Student: What is the starting design, and how does it sit on its target?

Tutor: It is a nanobody against an Sm domain-containing protein from Agaricomycetes, with each chain numbered sequentially. All structures and binding effects here are computed, with nothing measured.

Target: MDSTAHVAPEEAFEFLKSTLRLTYRITIQDGRIFLGNFACIDKQKNMILSNTYEYRANEPKGRYVGLIMIPWRWVVKAEVQSVI

Starting design: DVQLVESGGGSVQAGGSLRLSCAASGKTLGLFLLGWFRQAPGKEREGVAAGIRGSSSTYYADSVKGRFTVSLDNAENTVYLQMNSLKPEDTALYYCAATNVITPRPLRPEFYKYWGQGTQVTVSS

Co-folded model of the target and the binder:
């Protein structure tokens, strides 16, 4: 039987807060990928990334977009990257 | 960059108990979920139980609720699966898995990036 288990938004947000200043790779619903440093999450649940590059599907080079706000509702995939 | 090492599998009669362990090492700082999956012969790999790293939040497949308990030891980056009241249908190869993907679907294997080699659990009637 398939599980209906689901991570509640507040459980995910508590984890996100523990990963401030880590690098994230974020895919949004239109397929764009953002790679940047997780600077904060605001009370509207927007992830703020700094030093961010934007990548489009099948394009190896990204473009620098600096400081960007990504609403959590648009996020298809968020990956914490290793930080050295 | 993350290594997972399972232990604790074996054979047991129905009604018995086993405890699985999985140690995670390497670049574990970004891991969101650690958990257990299983695959019986002729069946698809299915999620069993998982927990959020650094949290008390845990998630279970309906088929194991009340019988299995997943727990995470944050200091050691170790995840455990206590399996009680085992049934023959629990027989499977059990995998430890981990992911750095922030997903609302904690038991979906496609979101997991790191996998152990598996440990066999066999429950005889």
């Amino acid at each position: 039987m398939d599980s209906t288990a689901h991570v509640a938004p507040e459980e995910a947000f508590e984890f996100l807060k523990s990963t401030l200043r880590l690098t994230y790779r974020i895919t949004i619903q239109d397929g764009r990928i953002f790679l940047g440093n997780f600077a904060c999450i605001d009370k509207q649940k927007n992830m703020i990334l700094s030093n961010t590059y934007e990548y489009r599907a099948n394009e190896p080079k990204g473009r620098y977009v600096g400081l960007i706000m990504i609403p959590w509702r648009w996020v298809v995939k968020a990956e914490v990257q290793s930080v050295i | 960059d993350v290594q997972l090492v399972e232990s604790g599998g074996g054979s047991v009669q129905a009604g018995g108990s086993l405890r699985l362990s999985c140690a995670a090492s390497g670049k574990t700082l970004g891991l969101f979920l650690l958990g257990w999956f299983r695959q019986a012969p002729g069946k698809e790999r299915e999620g069993v139980a998982a927990g959020i790293r650094g949290s008390s939040s845990t998630y279970y497949a309906d088929s194991v609720k009340g019988r299995f308990t997943v727990s995470l030891d944050n200091a050691e980056n170790t995840v455990y699966l206590q399996m009680n009241s085992l049934k023959p249908e629990d027989t499977a190869l059990y995998y430890c898995a981990a992911t750095n993907v922030i997903t609302p679907r904690p038991l979906r294997p496609e979101f997991y990036k790191y996998w152990g080699q598996g440990t066999q659990v066999t429950v005889s009637s």

The binder's CDR3 makes most of the contact. Ile102 nestles among the target's Phe15, Leu16, Trp72 and Ala78, while Pro104, Pro106 and Leu107 follow its N-terminal loop. From CDR1, Phe32 rests on target Phe15, and from CDR2, Ile52, Ser57 and Tyr59 gather around target Glu11.

Student: Suppose F32L+I102F were present. Would this be a poorer binder?

Tutor: Yes, a far poorer one is predicted, with no reliable placement on the target. Both original side chains touch target Phe15. Leucine removes an aromatic ring and phenylalanine may crowd Ile102's pocket, but either could be responsible.

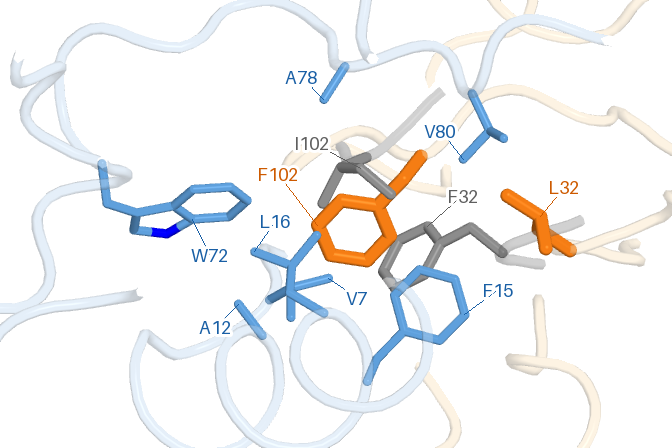
F32L+I102F near target Phe15, Leu16 and Trp72, with old side chains gray, new ones orange and target residues blue. Each close-up shows one of several predicted models, with close polar atoms joined by dashes; the text goes by what most predictions agree on, which may be fewer bonds.

Student: Does P104M+P106W help, hurt or make no difference?

Tutor: It hurts predicted binding. Met104 touches target Val7 but lacks the proline's backbone hydrogen bond to it, and Trp106 has no lasting contact where Pro106 lay along Ala5, His6 and Val7. The binder shifts, and its Ser57 loses a hydrogen bond to target Glu11. The prolines may hold CDR3 in shape.

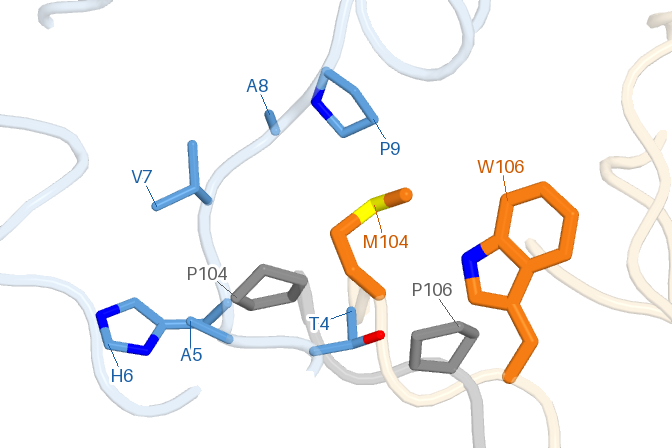
P104M+P106W beside target Ala5, His6 and Val7.

Student: Would L31A+Y59R be worth keeping?

Tutor: No, predicted binding declines sharply, and the complex has no dependable arrangement. Leu31 only grazes target Phe15, whereas Tyr59 lies against His6, Val7 and Glu11 and hydrogen-bonds to that glutamate. Arginine offers a complementary charge but may miss the ring's packing, though the pair leaves the cause open.

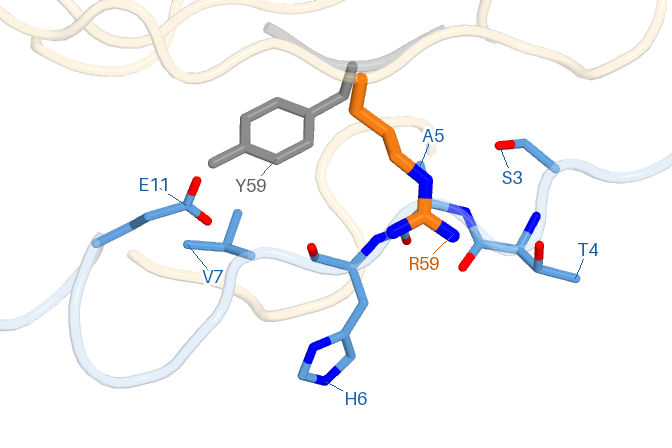
Y59R laid onto the earlier design's pose, near target His6, Val7 and Glu11.

Student: What does L31I+P106L do to the strength of the complex?

Tutor: It weakens it greatly in the prediction, leaving no trustworthy pose. Position 31 keeps a hydrophobic side chain at the fringe, while 106 loses the rigid ring lying along target Ala5 to Val7. The proline is the likelier loss, but it isn't isolated here.

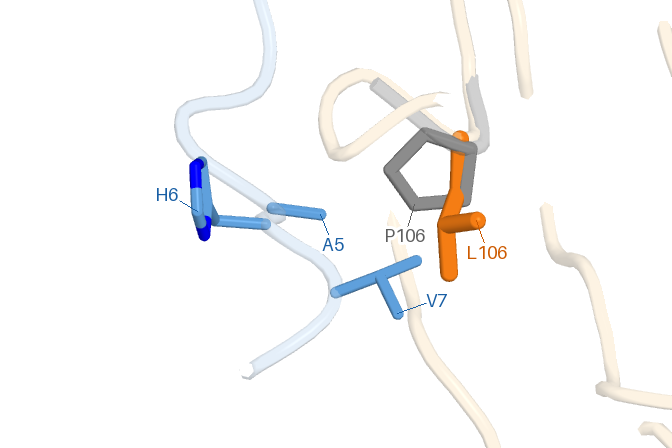
P106L laid onto the earlier design's pose, beside target Ala5, His6 and Val7.

Student: Suppose the binder carried N100V+R105L. Would it bind less well?

Tutor: Yes, it is predicted to. Asn100 hydrogen-bonds to the backbone of target Val80, while Val100, with no polar side chain, keeps no stable contact. Leu105 skims target Ala5 and His6 much as arginine did. Binder Thr103 gains a hydrogen bond to target Val76, but Lys113 loses its salt bridge to target Glu79.

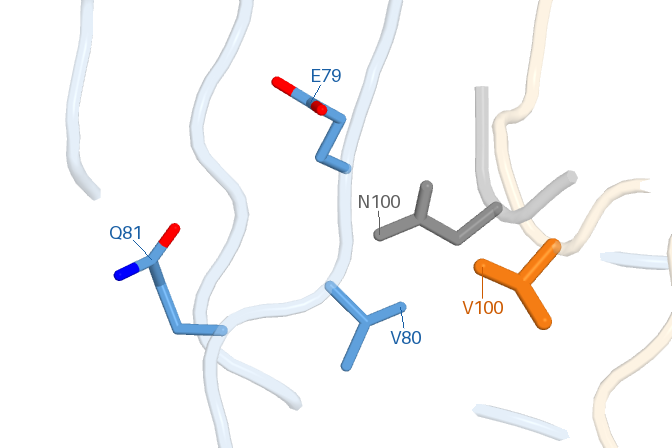
N100V beside target Glu79, Val80 and Gln81.

Student: How would you rate R53E?

Tutor: It hurts, by the prediction. Either residue at this CDR2 position only brushes target Phe15, so the contacts don't explain the decline. Reversing the charge might be unfavorable near an acidic stretch of the target, but that is conjecture.

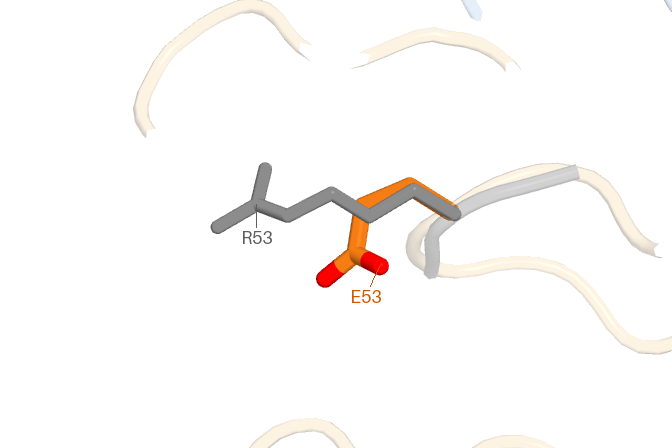
R53E, with no target residue close enough to draw.

Student: If R105Y were adopted, would it be worth keeping?

Tutor: Yes, predicted binding improves. Where arginine hardly reached the target's loop, tyrosine packs against His6 and hydrogen-bonds to Gln29, plausibly because it offers both a flat ring and a hydroxyl. Binder Pro104 also gains target Trp72 and Val75, and Thr103 bonds to the Val76 backbone, although the Ser57 bond to Glu11 goes. This mutant becomes the current lead.

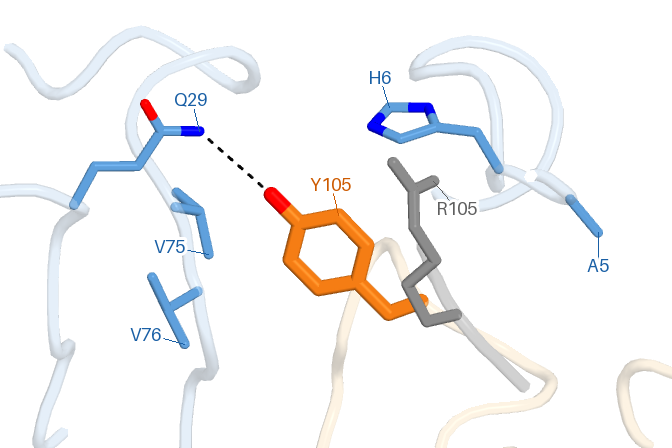
R105Y near target His6, Gln29 and Val76.

Student: What does S57N+Y59I do to the complex?

Tutor: It is predicted to be much weaker than with the current lead, and no clear pose emerges. Both original residues touch target Glu11. Isoleucine cannot supply Tyr59's hydrogen bond, and asparagine needs more room than serine, so either might disturb this patch.

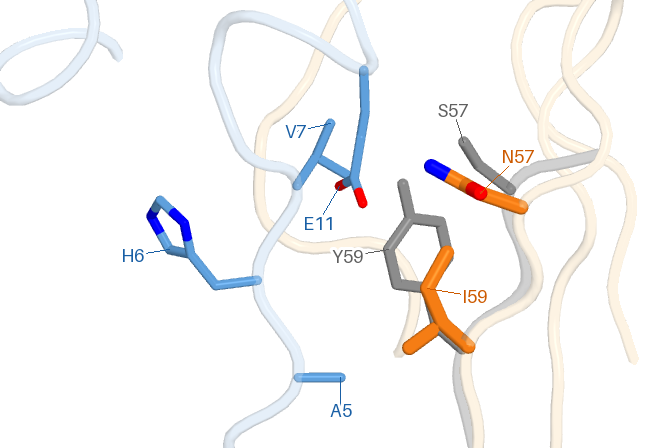
S57N+Y59I laid onto the earlier design's pose, near target Val7 and Glu11.

Student: Suppose P106G were present. Would binding suffer?

Tutor: Yes, severely in the prediction, with the binder's placement left uncertain. Glycine removes the ring that meets target Ala5, His6 and Val7, and it frees the backbone. Since mutants with larger residues here also fare poorly, proline's particular shape and stiffness probably matter.

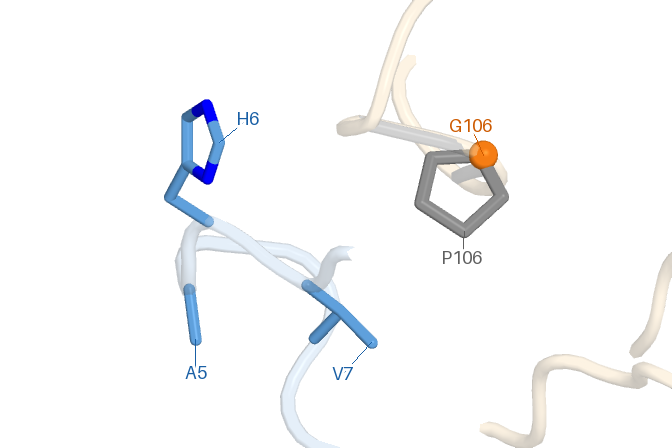
P106G beside target Ala5, His6 and Val7.

Student: Is S57T+P104W helpful, harmful or neutral?

Tutor: Very harmful to predicted binding, with no convincing pose. In the current lead, Pro104 fits among target His6, Trp72, Val75 and Val76, where tryptophan may be too bulky. Threonine also adds a methyl beside target Glu11, and its share can't be separated.

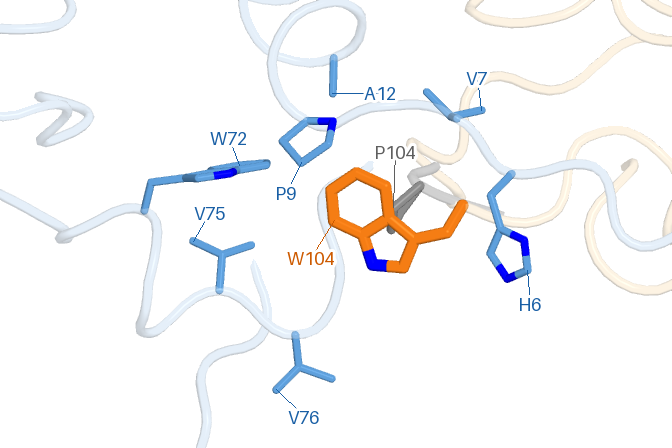
P104W among target His6, Trp72, Val75 and Val76.

Student: Would P104S+L107S be worth adopting?

Tutor: No, computed binding falls steeply. Ser104 keeps target His6 and the backbone bond to Val7 but loses Trp72, Val75 and Val76. Ser107 leaves target Ala5 to touch Met1 and bond to the Asp2 backbone. These new contacts seem a poor trade for hydrophobic packing.

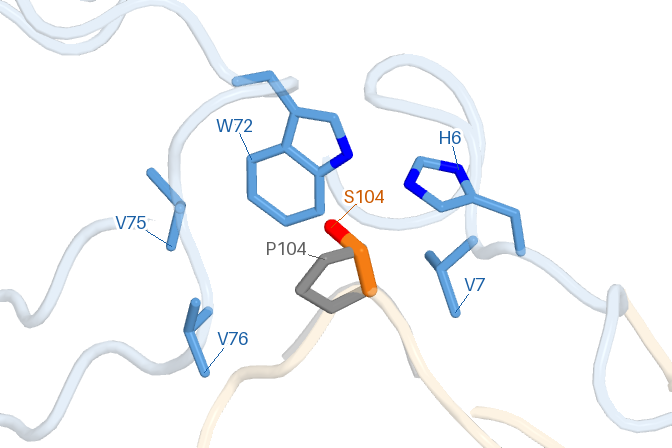
P104S near target His6, Val7 and Trp72.

Student: What does I102R do to the strength of the complex?

Tutor: It weakens it drastically in the prediction, and no pose can be trusted. In the current lead, Ile102 is surrounded by target Phe15, Leu16, Tyr24, Trp72 and Ala78. Burying a long, charged side chain in that greasy pocket is probably costly.

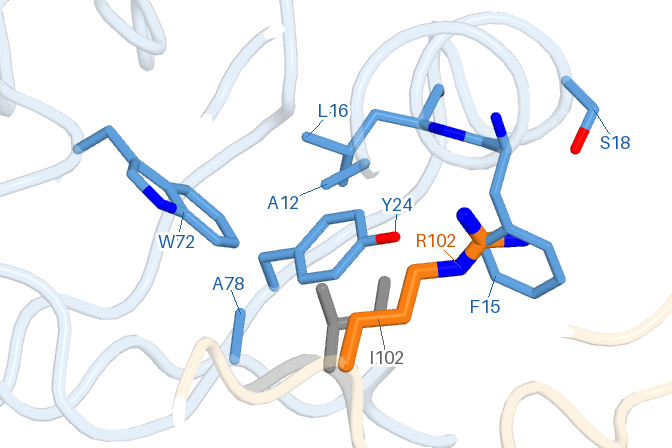
I102R laid onto the earlier design's pose, among target Phe15, Leu16, Tyr24 and Trp72.

Student: Suppose I52Y were present. Would that make a poorer binder?

Tutor: Yes, a much poorer one is expected, without a well-defined pose. Ile52 lies against target Glu11 on the helix, and the space there may not admit an aromatic ring.

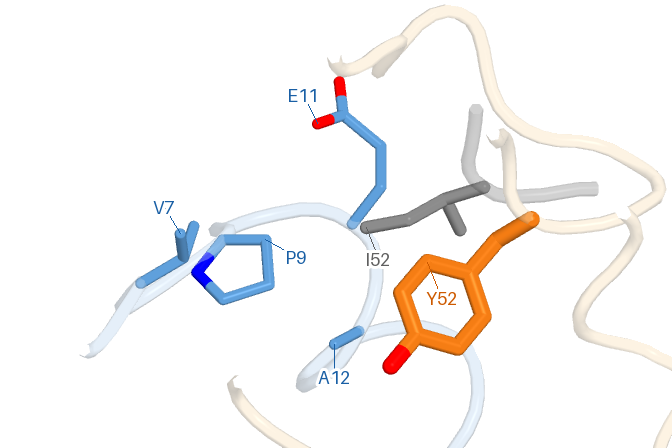
I52Y near target Val7, Glu11 and Ala12.

Student: Rate G30R+F32Y: helps, hurts or neutral?

Tutor: It helps predicted binding. Gly30 grazed target Phe15, and Arg30 lightly reaches Leu22 and Val80 too. Tyr32 keeps a ring on Phe15 but no longer packs on Ala12. Binder Ile52 gains target Val7, while the Lys113 salt bridge to Glu79 goes. These modest shifts don't clearly explain the gain, and neither substitution can claim it alone. Both join R105Y in the current lead.

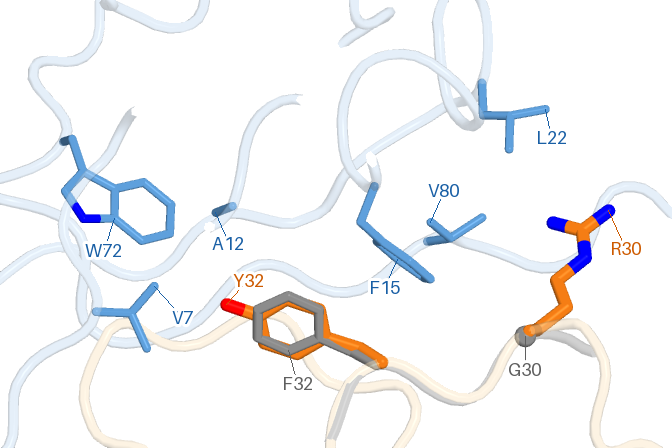
G30R+F32Y near target Phe15, Leu22 and Val80.

Student: If Y32R were adopted, would it be worth keeping?

Tutor: No, predicted binding drops heavily and the pose becomes unreliable. The ring against target Phe15 gives way to a flexible, charged chain. Phenylalanine and tyrosine both sit well here, which suggests a preference for aromatic packing.

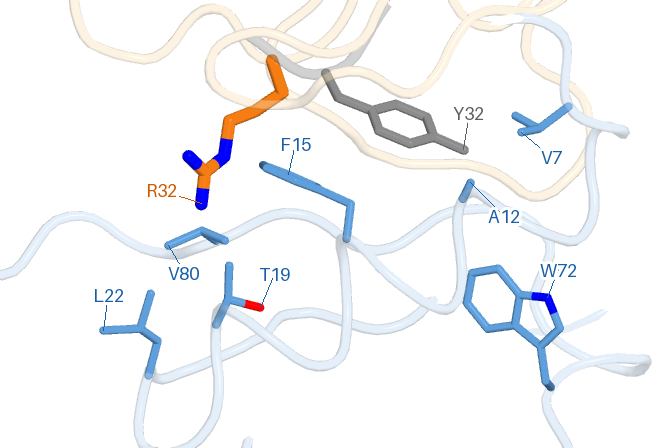
Y32R near target Ala12, Phe15 and Trp72.

Student: What does Y59Q+L107S do to the complex?

Tutor: It weakens it greatly, as modelled. Gln59 bonds to the backbone of target His6 but gives up tyrosine's packing on Val7 and Glu11 and its hydrogen bond to Glu11. Ser107 hardly reaches target Ala5, where leucine covered both Ser3 and Ala5. Binder Pro106 also slips off Ala5 and His6, so the hold on that loop appears to loosen.

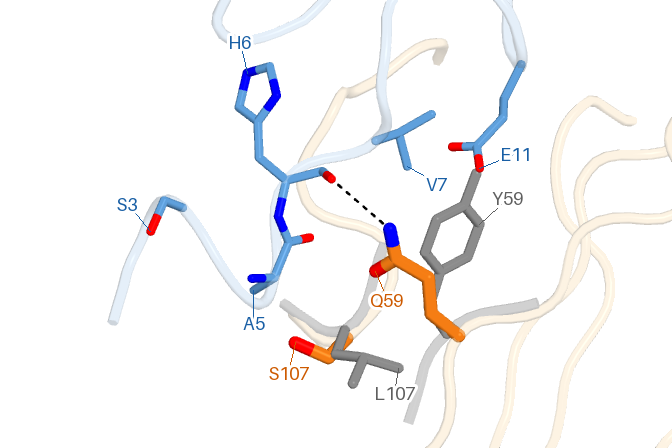
Y59Q+L107S near target Ser3, Ala5, His6 and Glu11.

Student: Suppose L31A came alone. Would the binder be poorer?

Tutor: Yes, poorer in the prediction. Both leucine and alanine only brush target Phe15, and binder Tyr32 even gains Ala12, so the contacts give no explanation. Leucine may support the shape of CDR1.

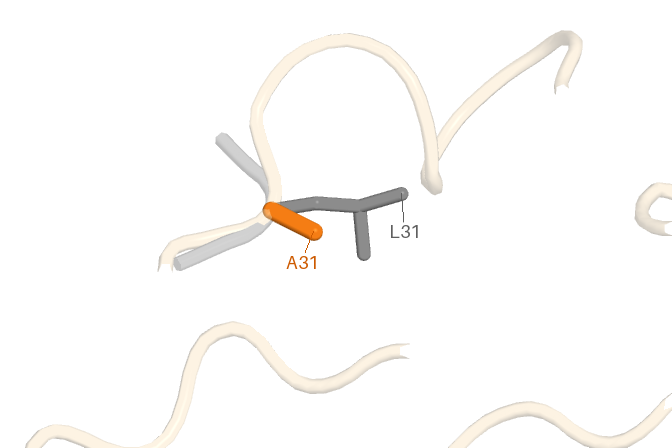
L31A, with no target residue near enough to draw.

Student: How does I52V rate?

Tutor: It hurts predicted binding. The shorter valine keeps target Val7 but loses Glu11. Binder Tyr59 also stops packing on Glu11, though it gains Ala5 and Ser57 regains its hydrogen bond. With tyrosine also disfavored at 52, isoleucine seems to be about the size this spot takes.

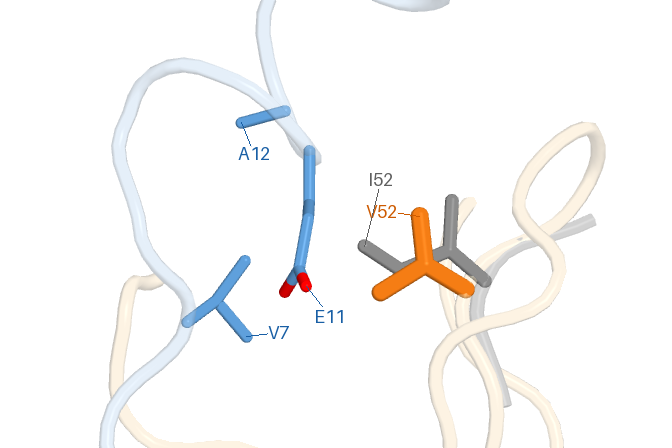
I52V near target Val7, Glu11 and Ala12.

Student: Would P104D be worth keeping?

Tutor: No, predicted binding declines. Aspartate keeps the backbone bond to target Val7 and forms a salt bridge with Lys45, but it loses the packing on His6, Trp72, Val75 and Val76. The charge pair apparently cannot make up for proline's fit.

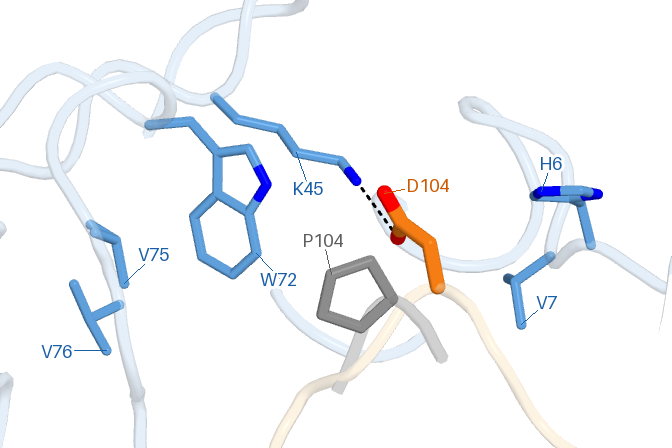
P104D near target Val7, Lys45 and Trp72.

Student: Which design comes out best overall?

Tutor: The one carrying G30R+F32Y+R105Y. It is predicted to bind far better than the starting design, and its interface is modelled with confidence.

Final design: DVQLVESGGGSVQAGGSLRLSCAASGKTLRLYLLGWFRQAPGKEREGVAAGIRGSSSTYYADSVKGRFTVSLDNAENTVYLQMNSLKPEDTALYYCAATNVITPYPLRPEFYKYWGQGTQVTVSS

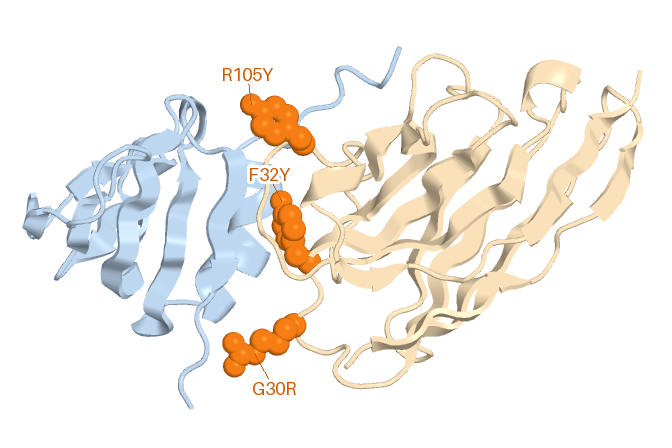
The whole final complex, with the target pale blue, the binder pale orange and side chains that differ from the start as orange spheres.

Student: So what does this target want from a binder?

Tutor: The predictions favor a hydrophobic, closely fitted CDR3. Ile102 fills the target's pocket of Phe15, Leu16, Tyr24, Trp72 and Ala78, while backbone hydrogen bonds tie binder 102 to Ala78 and 104 to Val7. Prolines are favored at 104 and 106 and tyrosine at 105, against target His6. Leu107 also packs on that loop, though it is never changed alone.

Outside CDR3, they favor an aromatic ring at binder 32 against target Phe15, with Tyr32 and Arg30 supported as a pair, and isoleucine at 52 beside Val7 and Glu11. Every mutant replacing Tyr59 does much worse, though always with a second substitution. Leu31 and Arg53 are best retained despite their slight contact.

They disfavor arginine at 32 or 102, a larger or smaller residue at 52, replacing either proline, and giving up hydrophobic packing for a new hydrogen bond or salt bridge.